The antibody fragment studied here covers a stretch of β-sheet and a neighbouring helix on an N-acetyltransferase from an unclassified Colwellia, a surface that mixes hydrophobic side chains with charged ones. All structures and binding effects below are computed rather than measured, and they may be mistaken.

Target sequence: MHFYKSQQYNASYIGQDHCYIVKSADSIIASAIISAGQENDNHWLLHALVTEKGHRNKRIASDILQVIFSEKNSDLQLSYPNIICFADKSLENFYLANKFNHYSSTDDIAQLPDEFRKRLLSYQEKKQNLQCFIYQTKRYEKL

Starting heavy-chain and light-chain variable domains: VH: QVQLVQSGAEVKKPGSSVKVSCKASGGFSDYIAISWVRQAPGQGLEWMGSIDEFFGKTNYAQKFQGRVTITADESTSTAYMELSSLRSEDTAVYYCARMEGIISHHWGQGTLVTVSS VL: DIQMTQSPSSVSASVGDRVTITCRASQGVGDLLNWYQQKPGKAPKLLIYAASSLQSGVPSRFSGSGSGTDFTLTISSLQPEDFATYYCQQLHKTFTFGQGTKVEIK

Computed backbone of the complex, before any changes:
């Protein structure tokens, strides 16, 4: 498997996001974008997780996530302490298998930073099955 | 399926400001970004800046830093580009484009802004 | 901001010709480069994204190659509808365009 990433280049949507790309030969077969929140660097939005085969190649998507989870900054610290993803409920098993937690209760949603909570609620008005999943990289290690 | 509709042409005097709007017909229901690109008569494309709808973060070309302000209003699904201290060389067609990852697939129709005394 | 330099600034060609346009970045942009086609009075149309990926609906006679600082757009057999101006754009940082290459009928 060949992995390409552009994390150190602040690429993608507005030139301040991290873009992860998987190529086979010269074709992009998967990509993901991860974007920092404005209120602090503790929470990052994972979005645009896409695979060429109609988003059905879960192995490639899981491989991108493992790269993102292990990414380190210039101080060799984990880059993304909390990763938030908004995805359709049909993808719940995929995100749970990749160790995301499902944030579905009123209490869970109240714990989101305001900028994420506001957008989740607004998007759910038009996408009723949209769900919130969170991966916490710093608290995942267990003995 | 997605259309970007921009506000109409404007004629402005030097020293004034212009604010061009760009409405997304599908609304803001996903993480998206809007880029603003201009083209002076007979010239090439020039990127001015971009905004993400989700966080309101902006990134501006160095040339326009301090003169351009890009905003987005989620409730109306509309992005705005405001350019201040207009000069004759700001005469151009101004485009908005919806960014989907590194792809800019949907472009507005363009807005002609003419700066003349 | 990253400077993007296209060559040539214009080319005069006949239907069936192979046309090659190059784009050079002042610093590395990885694979984050798009190619656009623009006809007079129209918004640009995306042809190639991420240096070499063909946009849906774009004819296979268009291809892109390169990485880092040097990129190429190739039209393998020029068609009448291909007479237009072509732009590269880097998407690594501030999303600068090349100055454009006009492809004219000979």
């Amino acid at each position: 498997m060949h992995f390409y990433k552009s994390q150190q280049y602040n690429a993608s949507y507005i030139g301040q996001d991290h873009c992860y790309i998987v190529k086979s030969a010269d074709s992009i077969i998967a990509s993901a974008i991860i974007s920092a929140g404005q209120e602090n660097d503790n929470h990052w939005l994972l979005h645009a997780l896409v695979t060429e085969k109609g988003h059905r190649n879960k192995r490639i998507a899981s491989d991108i996530l493992q790269v993102i989870f292990s990414e380190k900054n210039s101080d060799l610290q984990l880059s993304y302490p909390n990763i938030i993803c908004f995805a359709d409920k049909s993808l719940e098993n995929f995100y749970l298998a990749n160790k995301f937690n499902h944030y579905s209760s009123t209490d869970d949603i109240a714990q989101l930073p305001d900028e994420f909570r506001k957008r989740l609620l607004s998007y759910q008005e038009k996408k009723q099955n949209l769900q919130c999943f969170i991966y916490q990289t710093k608290r995942y290690e267990k003995l | 399926q997605v259309q970007l509709v921009q506000s109409g042409a404007e004629v402005k005097k030097p020293g004034s400001s212009v604010k061009v709007s760009c409405k997304a017909s599908g609304g803001f229901s996903d993480y998206i970004a809007i880029s603003w690109v201009r083209q002076a008569p007979g010239q090439g494309l020039e990127w001015m800046g971009s905004i993400d709808e989700f966080f309101g973060k902006t990134n501006y070309a160095q040339k326009f830093q301090g003169r351009v302000t890009i905003t987005a209003d989620e409730s109306t699904s509309t992005a705005y580009m405001e350019l201040s201290s207009l000069r004759s060389e700001d005469t151009a067609v101004y485009y908005c484009a919806r960014m989907e990852g590194i792809i800019s697939h949907h472009w507005g129709q363009g807005t002609l802004v003419t700066v003349s005394s | 901001d990253i400077q993007m330099t296209q060559s040539p600034s214009s080319v005069s060609a006949s239907v069936g010709d192979r046309v090659t346009i190059t784009c050079r970045a002042s610093q590395g942009v990885g694979d984050l480069l798009n190619w656009y086609q623009q006809k007079p009075g129209k918004a640009p149309k995306l042809l190639i994204y991420a240096a070499s990926s063909l946009q849906s609906g774009v004819p296979s006679r268009f291809s892109g190659s390169g990485s880092g600082t040097d990129f190429t757009l190739t039209i393998s057999s020029l068609q009448p509808e291909d007479f237009a101006t072509y732009y590269c754009q880097q998407l690594h940082k501030t999303f600068t365009f090349g100055q454009g290459t006009k492809v004219e009928i000979k």

Residues are numbered sequentially along each chain, not by an antibody scheme. Each design is made from the best one so far, called the parent.

## Design 1

Do heavy-chain Phe55Trp and Lys57Leu push affinity up or down?

Far down, by prediction, so the parent stays. In the parent's CDR-H2, Phe55 nestles among target Ala36, Gly37, Gln38, Leu45, Glu115 and Phe116, while Lys57 forms a salt bridge with target Asp17. The variant cannot be placed reliably. Tryptophan may be too bulky and leucine cannot pair with a charge, but their effects are not separable.

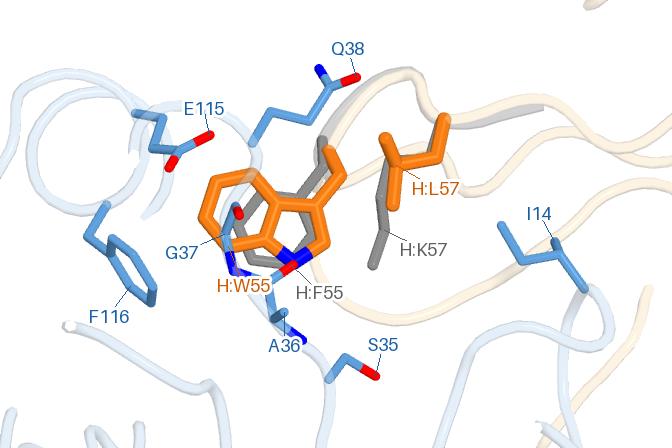
Heavy-chain Phe55Trp and Lys57Leu are laid onto the parent's pose, with old side chains gray, new ones orange, and target residues, including Ile14, Gln38 and Phe116, blue. These views use one predicted model apiece and draw its polar contacts as dashes; a bond that most other predictions lack is treated as absent in the text.

## Design 2

What do heavy-chain Asp52Asn and light-chain Asp31Glu do to complex formation?

They are predicted to favour it, and both are carried forward. Heavy-chain Asp52 rests against target Ile14, whereas Asn52 hydrogen-bonds to target Asp17, plausibly because a neutral amide suits an acidic neighbour. Light-chain Glu31 keeps the salt bridge to target Lys23. The binder also shifts, bringing heavy-chain Met99 and light-chain Leu32 onto target Ile14 while losing a salt bridge to target Lys127, so the gain may have several sources.

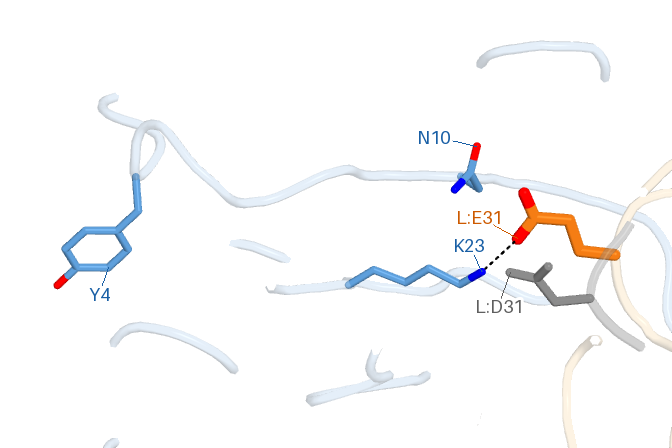
Light-chain Asp31Glu is shown with target Tyr4, Asn10 and Lys23.

## Design 3

Which binds more strongly, the parent or a variant with heavy-chain Phe55Tyr and light-chain Tyr49Met?

The parent, by a wide predicted margin, and it is retained. Heavy-chain Tyr55 gains hydrogen bonds to the backbone of target Ser35 and Ala36 but gives up the packing against Leu45, Glu115 and Phe116. Light-chain Met49 only grazes target Ile28, where tyrosine lay against it. The new polar bonds apparently fail to repay the lost packing.

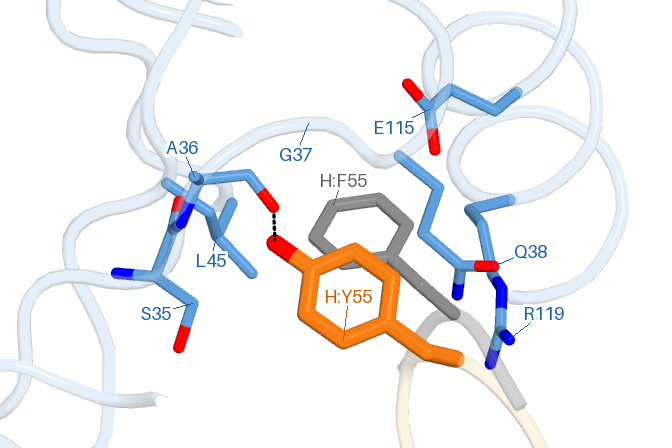
Heavy-chain Phe55Tyr is shown with target Ser35, Ala36, Gln38 and Leu45.

## Design 4

Are heavy-chain Phe54Tyr and light-chain Ser53Arg enhancing, neutral or detrimental for affinity?

Neutral, as modelled, so neither is kept. Heavy-chain Tyr54 still lies against target Leu45 and His47 and adds a hydrogen bond to His47, but loses packing with Arg119 and Tyr123. Light-chain Arg53 reaches target Ile28 as light-chain Tyr49 leaves it. These gains and losses may cancel.

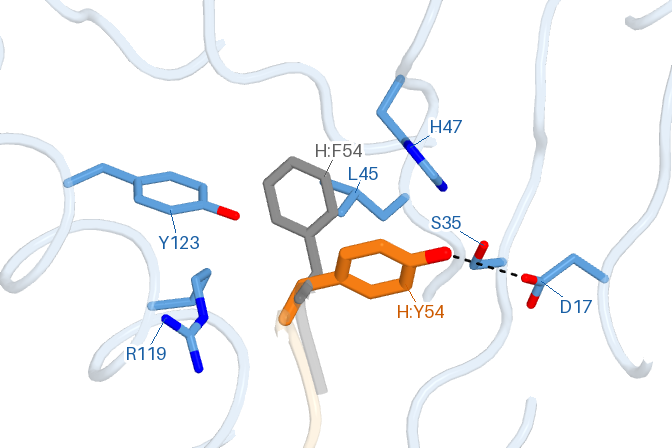
Heavy-chain Phe54Tyr is shown with target Leu45, His47, Arg119 and Tyr123.

## Design 5

Would you expect heavy-chain Asn52Asp and light-chain Lys93Gly to raise or lower affinity?

They are predicted to lower it, and the parent stands. Restoring heavy-chain Asp52 replaces the hydrogen bond to target Asp17 with a close approach of two negative charges. Light-chain Gly93 lacks the side chain that leaned on target Tyr13, and the binder shifts, losing contacts with target Ile14. Repulsion fits the result of design 2, though the lost packing could matter too.

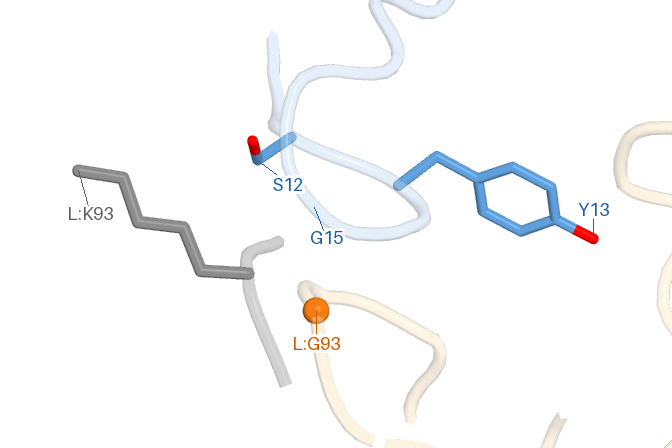
Light-chain Lys93Gly is shown with target Ser12, Tyr13 and Gly15.

## Design 6

How does complex formation respond to heavy-chain Phe54Tyr together with Phe55Tyr?

It is predicted to be strongly disfavoured, and both are dropped. The parent's two rings cover target Leu45 and the nearby helix, while the variant has no dependable binding geometry. Since heavy-chain Tyr54 is tolerated in design 4, the added hydroxyl at position 55 is the likelier cause.

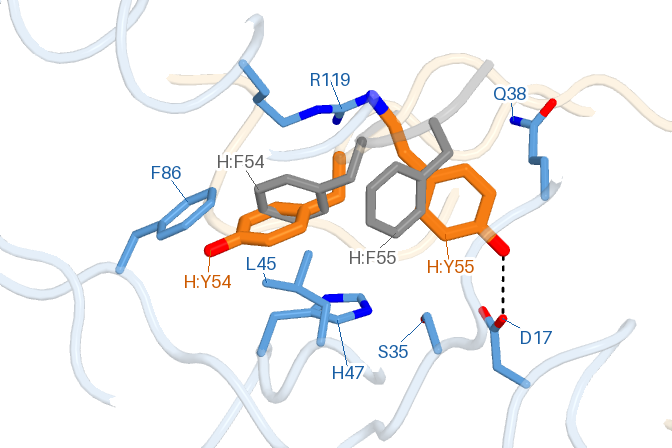
Heavy-chain Phe54Tyr and Phe55Tyr are shown with target Leu45, His47, Phe86 and Arg119.

## Design 7

How does a variant with heavy-chain Glu53Leu and light-chain Ser53Thr rank against the parent?

The parent is expected to bind more strongly, and it stays. Heavy-chain Glu53 makes a backbone hydrogen bond to target Arg119, which Leu53 hardly reaches. Light-chain Thr53 gains a hydrogen bond to the backbone of target Ile28, which serine only brushed. Removing an acid near the arginine may outweigh that gain, although packing by CDR-H3 also changes.

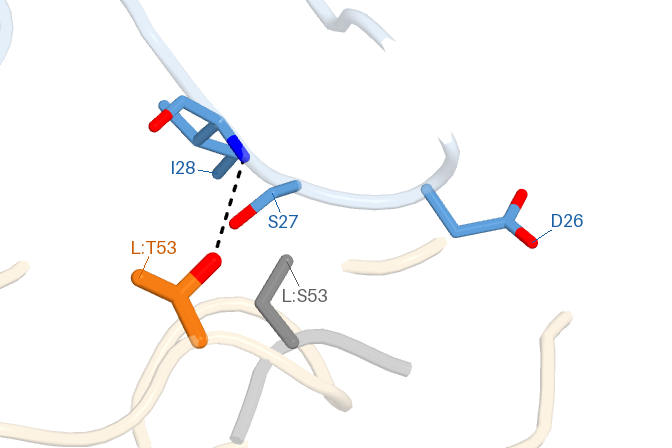
Light-chain Ser53Thr is shown with target Asp26, Ser27 and Ile28.

## Design 8

How would you classify heavy-chain Ile102Val with light-chain Tyr49Leu: enhancing, neutral or detrimental?

Neutral in predicted affinity, leaving the parent unchanged. Heavy-chain Val102 in CDR-H3 keeps the contacts with target Ile21 and Ser31, and light-chain Leu49 in the framework still meets target Ile28. Smaller hydrophobic side chains seem sufficient when they reach the same partners.

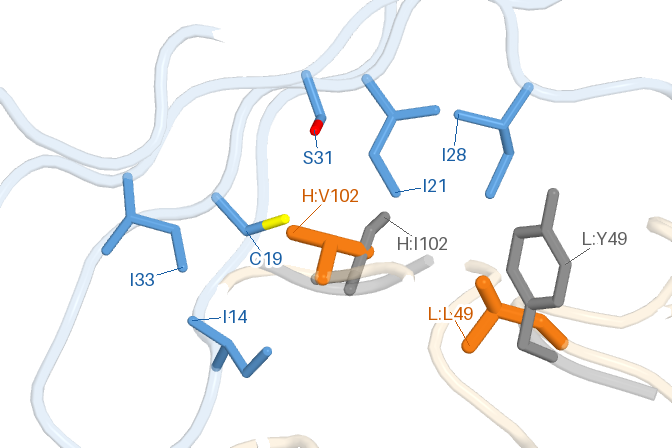
Heavy-chain Ile102Val and light-chain Tyr49Leu are shown with target Ile21, Ile28 and Ser31.

## Design 9

Which way do heavy-chain Phe55Tyr and Gly56Glu move affinity?

Sharply down in the prediction, so neither is kept. In the parent, heavy-chain Phe55 sits between the target's sheet and helix, and Gly56 skims target Gln38. The variant yields no trustworthy arrangement to inspect. Tyrosine is again suspect, but replacing a flexible glycine could also strain the loop.

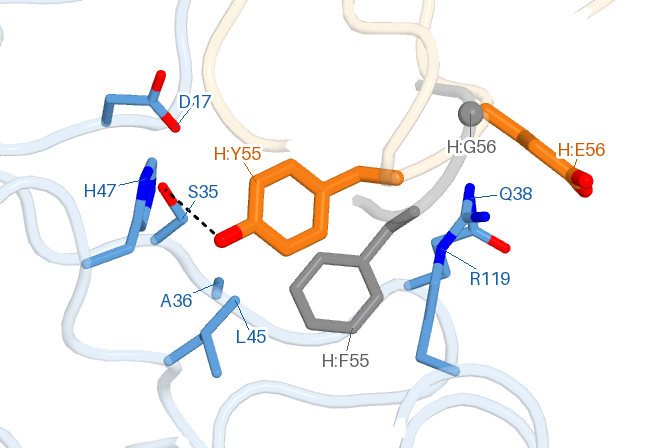
Heavy-chain Phe55Tyr and Gly56Glu are shown with target Ala36, Gln38, Leu45 and Arg119.

## Design 10

What would you predict for complex formation with heavy-chain Phe54Asp and light-chain His92Gly?

It is computed to be favoured, and this design becomes the parent. Like phenylalanine, heavy-chain Asp54 contacts target Leu45 and His47 and bonds through its backbone to Arg119, but it also hydrogen-bonds to His47 and Tyr123. A small acid plausibly suits these polar groups and the nearby positive charge. Light-chain Gly92 loses histidine's contact with target Tyr13 but keeps the backbone hydrogen bond to Gly15. Either mutation could contribute.

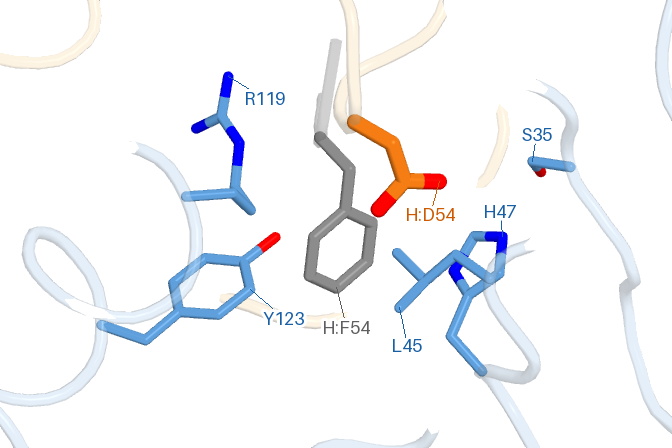
Heavy-chain Phe54Asp is shown with target Leu45, His47, Arg119 and Tyr123.

## Design 11

Does the parent bind more or less strongly than a variant with heavy-chain Phe55Tyr and light-chain Ala50Trp?

Much more strongly, as modelled, so it remains. Heavy-chain Tyr55 holds no lasting contact with the target, forfeiting phenylalanine's whole patch. Light-chain Trp50 extends beyond alanine's partner, target Ile28, to Cys19 and Ile21, but this apparently cannot compensate. The salt bridge from heavy-chain Lys57 to target Asp17 also disappears.

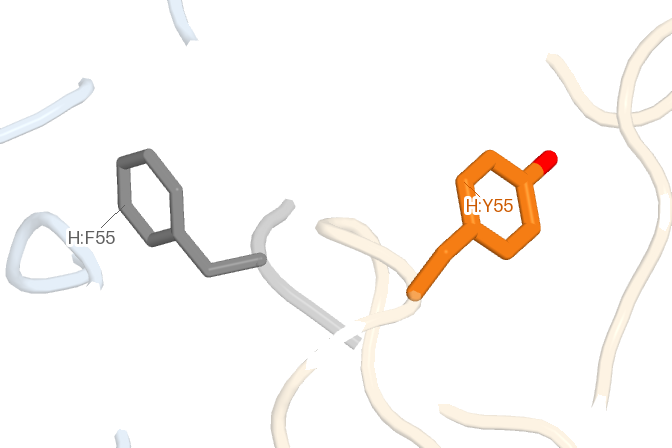
Heavy-chain Phe55Tyr is shown with the parent laid onto the new pose and no target residue near enough to draw.

## Design 12

Is the effect of heavy-chain Phe55Gln and light-chain Gly92Lys on affinity enhancing, neutral or detrimental?

Severely detrimental, by prediction, and both are discarded. No convincing complex emerges, so explanations are tentative. Glutamine puts a polar group where the phenyl ring met target Leu45 and Phe116, and lysine might disturb the light chain's backbone bond to target Gly15.

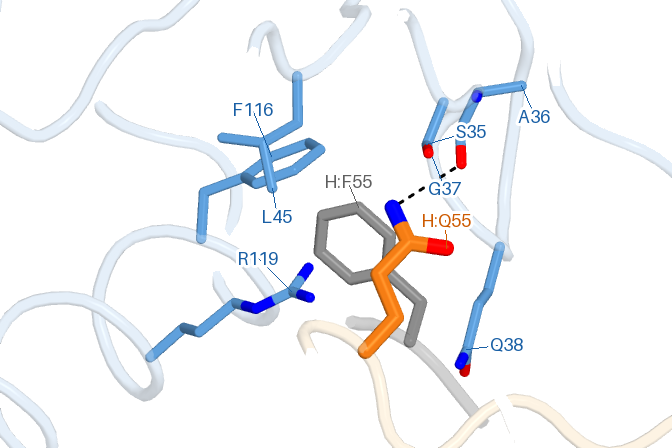
Heavy-chain Phe55Gln is shown with target Ala36, Gly37, Leu45 and Phe116.

## Design 13

In your view, do heavy-chain Ile32Val and light-chain Ala51Ile send affinity up or down?

Up, according to the prediction, and both are carried forward. Heavy-chain position 32 has no stable target contact before or after, and light-chain position 51 goes from none to a faint touch on target Lys23. Their own contacts do not explain the gain. Elsewhere, heavy-chain Phe28 settles against target Tyr123, Lys126 and Lys127 while backbone bonds to target Gln38 are lost, suggesting an indirect adjustment of the loops.

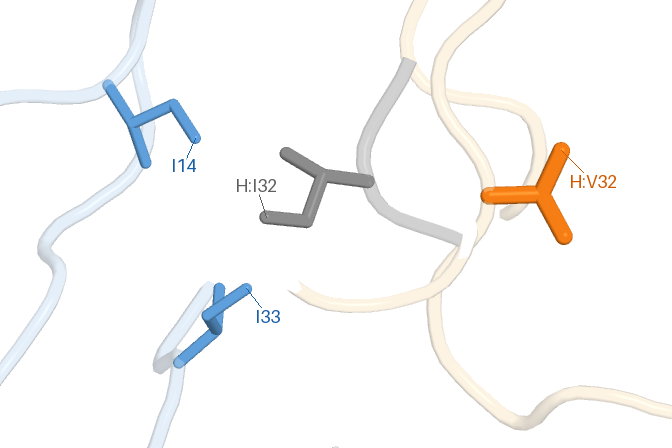
Heavy-chain Ile32Val is shown with target Ile14 and Ile33.

## Design 14

Which is the stronger binder, a variant with heavy-chain Asp30Leu and Asp54Gln or the parent?

Neither: they look equivalent in the prediction, and the parent is kept. Heavy-chain Leu30 retains backbone hydrogen bonds to target His47 and Tyr123 but loses aspartate's bond to Ala48. Heavy-chain Gln54 still bonds to target Tyr123, but lacks the hydrogen bond to His47 and the salt bridge to Arg119 that Asp54 makes in this parent. New backbone bonds from CDR-H2 to target Gln38 and Arg119 may offset the losses.

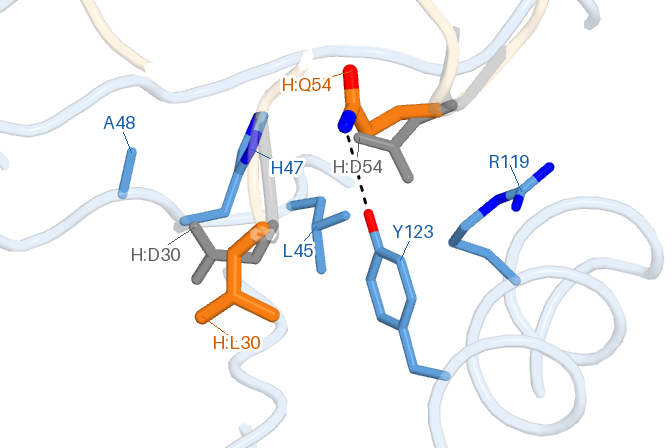
Heavy-chain Asp30Leu and Asp54Gln are shown with target His47, Ala48, Arg119 and Tyr123.

## What does this target want from a binder?

Design 13 is the best overall and is predicted to bind far better than the start. It carries heavy-chain Ile32Val, Asp52Asn and Phe54Asp, with light-chain Asp31Glu, Ala51Ile and His92Gly.

Its sequence: VH: QVQLVQSGAEVKKPGSSVKVSCKASGGFSDYVAISWVRQAPGQGLEWMGSINEDFGKTNYAQKFQGRVTITADESTSTAYMELSSLRSEDTAVYYCARMEGIISHHWGQGTLVTVSS VL: DIQMTQSPSSVSASVGDRVTITCRASQGVGELLNWYQQKPGKAPKLLIYAISSLQSGVPSRFSGSGSGTDFTLTISSLQPEDFATYYCQQLGKTFTFGQGTKVEIK

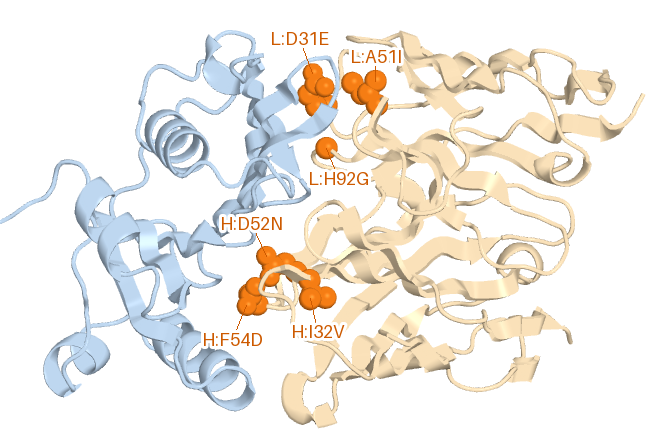
The final complex is shown with the target pale blue, the binder pale orange and side chains that differ from the start as orange spheres.

Above all, the predictions favour phenylalanine at heavy-chain 55, against target Ala36, Gly37, Leu45 and Phe116. Every design that replaces it with tyrosine, tryptophan or glutamine fares far worse, although each carries a second mutation. Nearby, they favour a neutral hydrogen-bonding residue at heavy-chain 52, facing target Asp17. Heavy-chain 54 is more permissive: the best design uses aspartate to engage target His47, Arg119 and Tyr123, but glutamine and aromatic rings appear tolerated.

Across the sheet, the favoured interface sets hydrophobic heavy-chain Met99 and Ile102 and light-chain Leu32, Tyr49 and Phe95 against a patch formed by target Ile14, Ile21 and Ile28. Heavy-chain Phe28 covers target Tyr123, and acids at light-chain 31 and heavy-chain 74 pair with target Lys23 and Arg119, respectively.

The predictions argue against a larger or more polar residue at heavy-chain 55, an acid beside target Asp17 and, less certainly, giving up heavy-chain Glu53 or light-chain Lys93.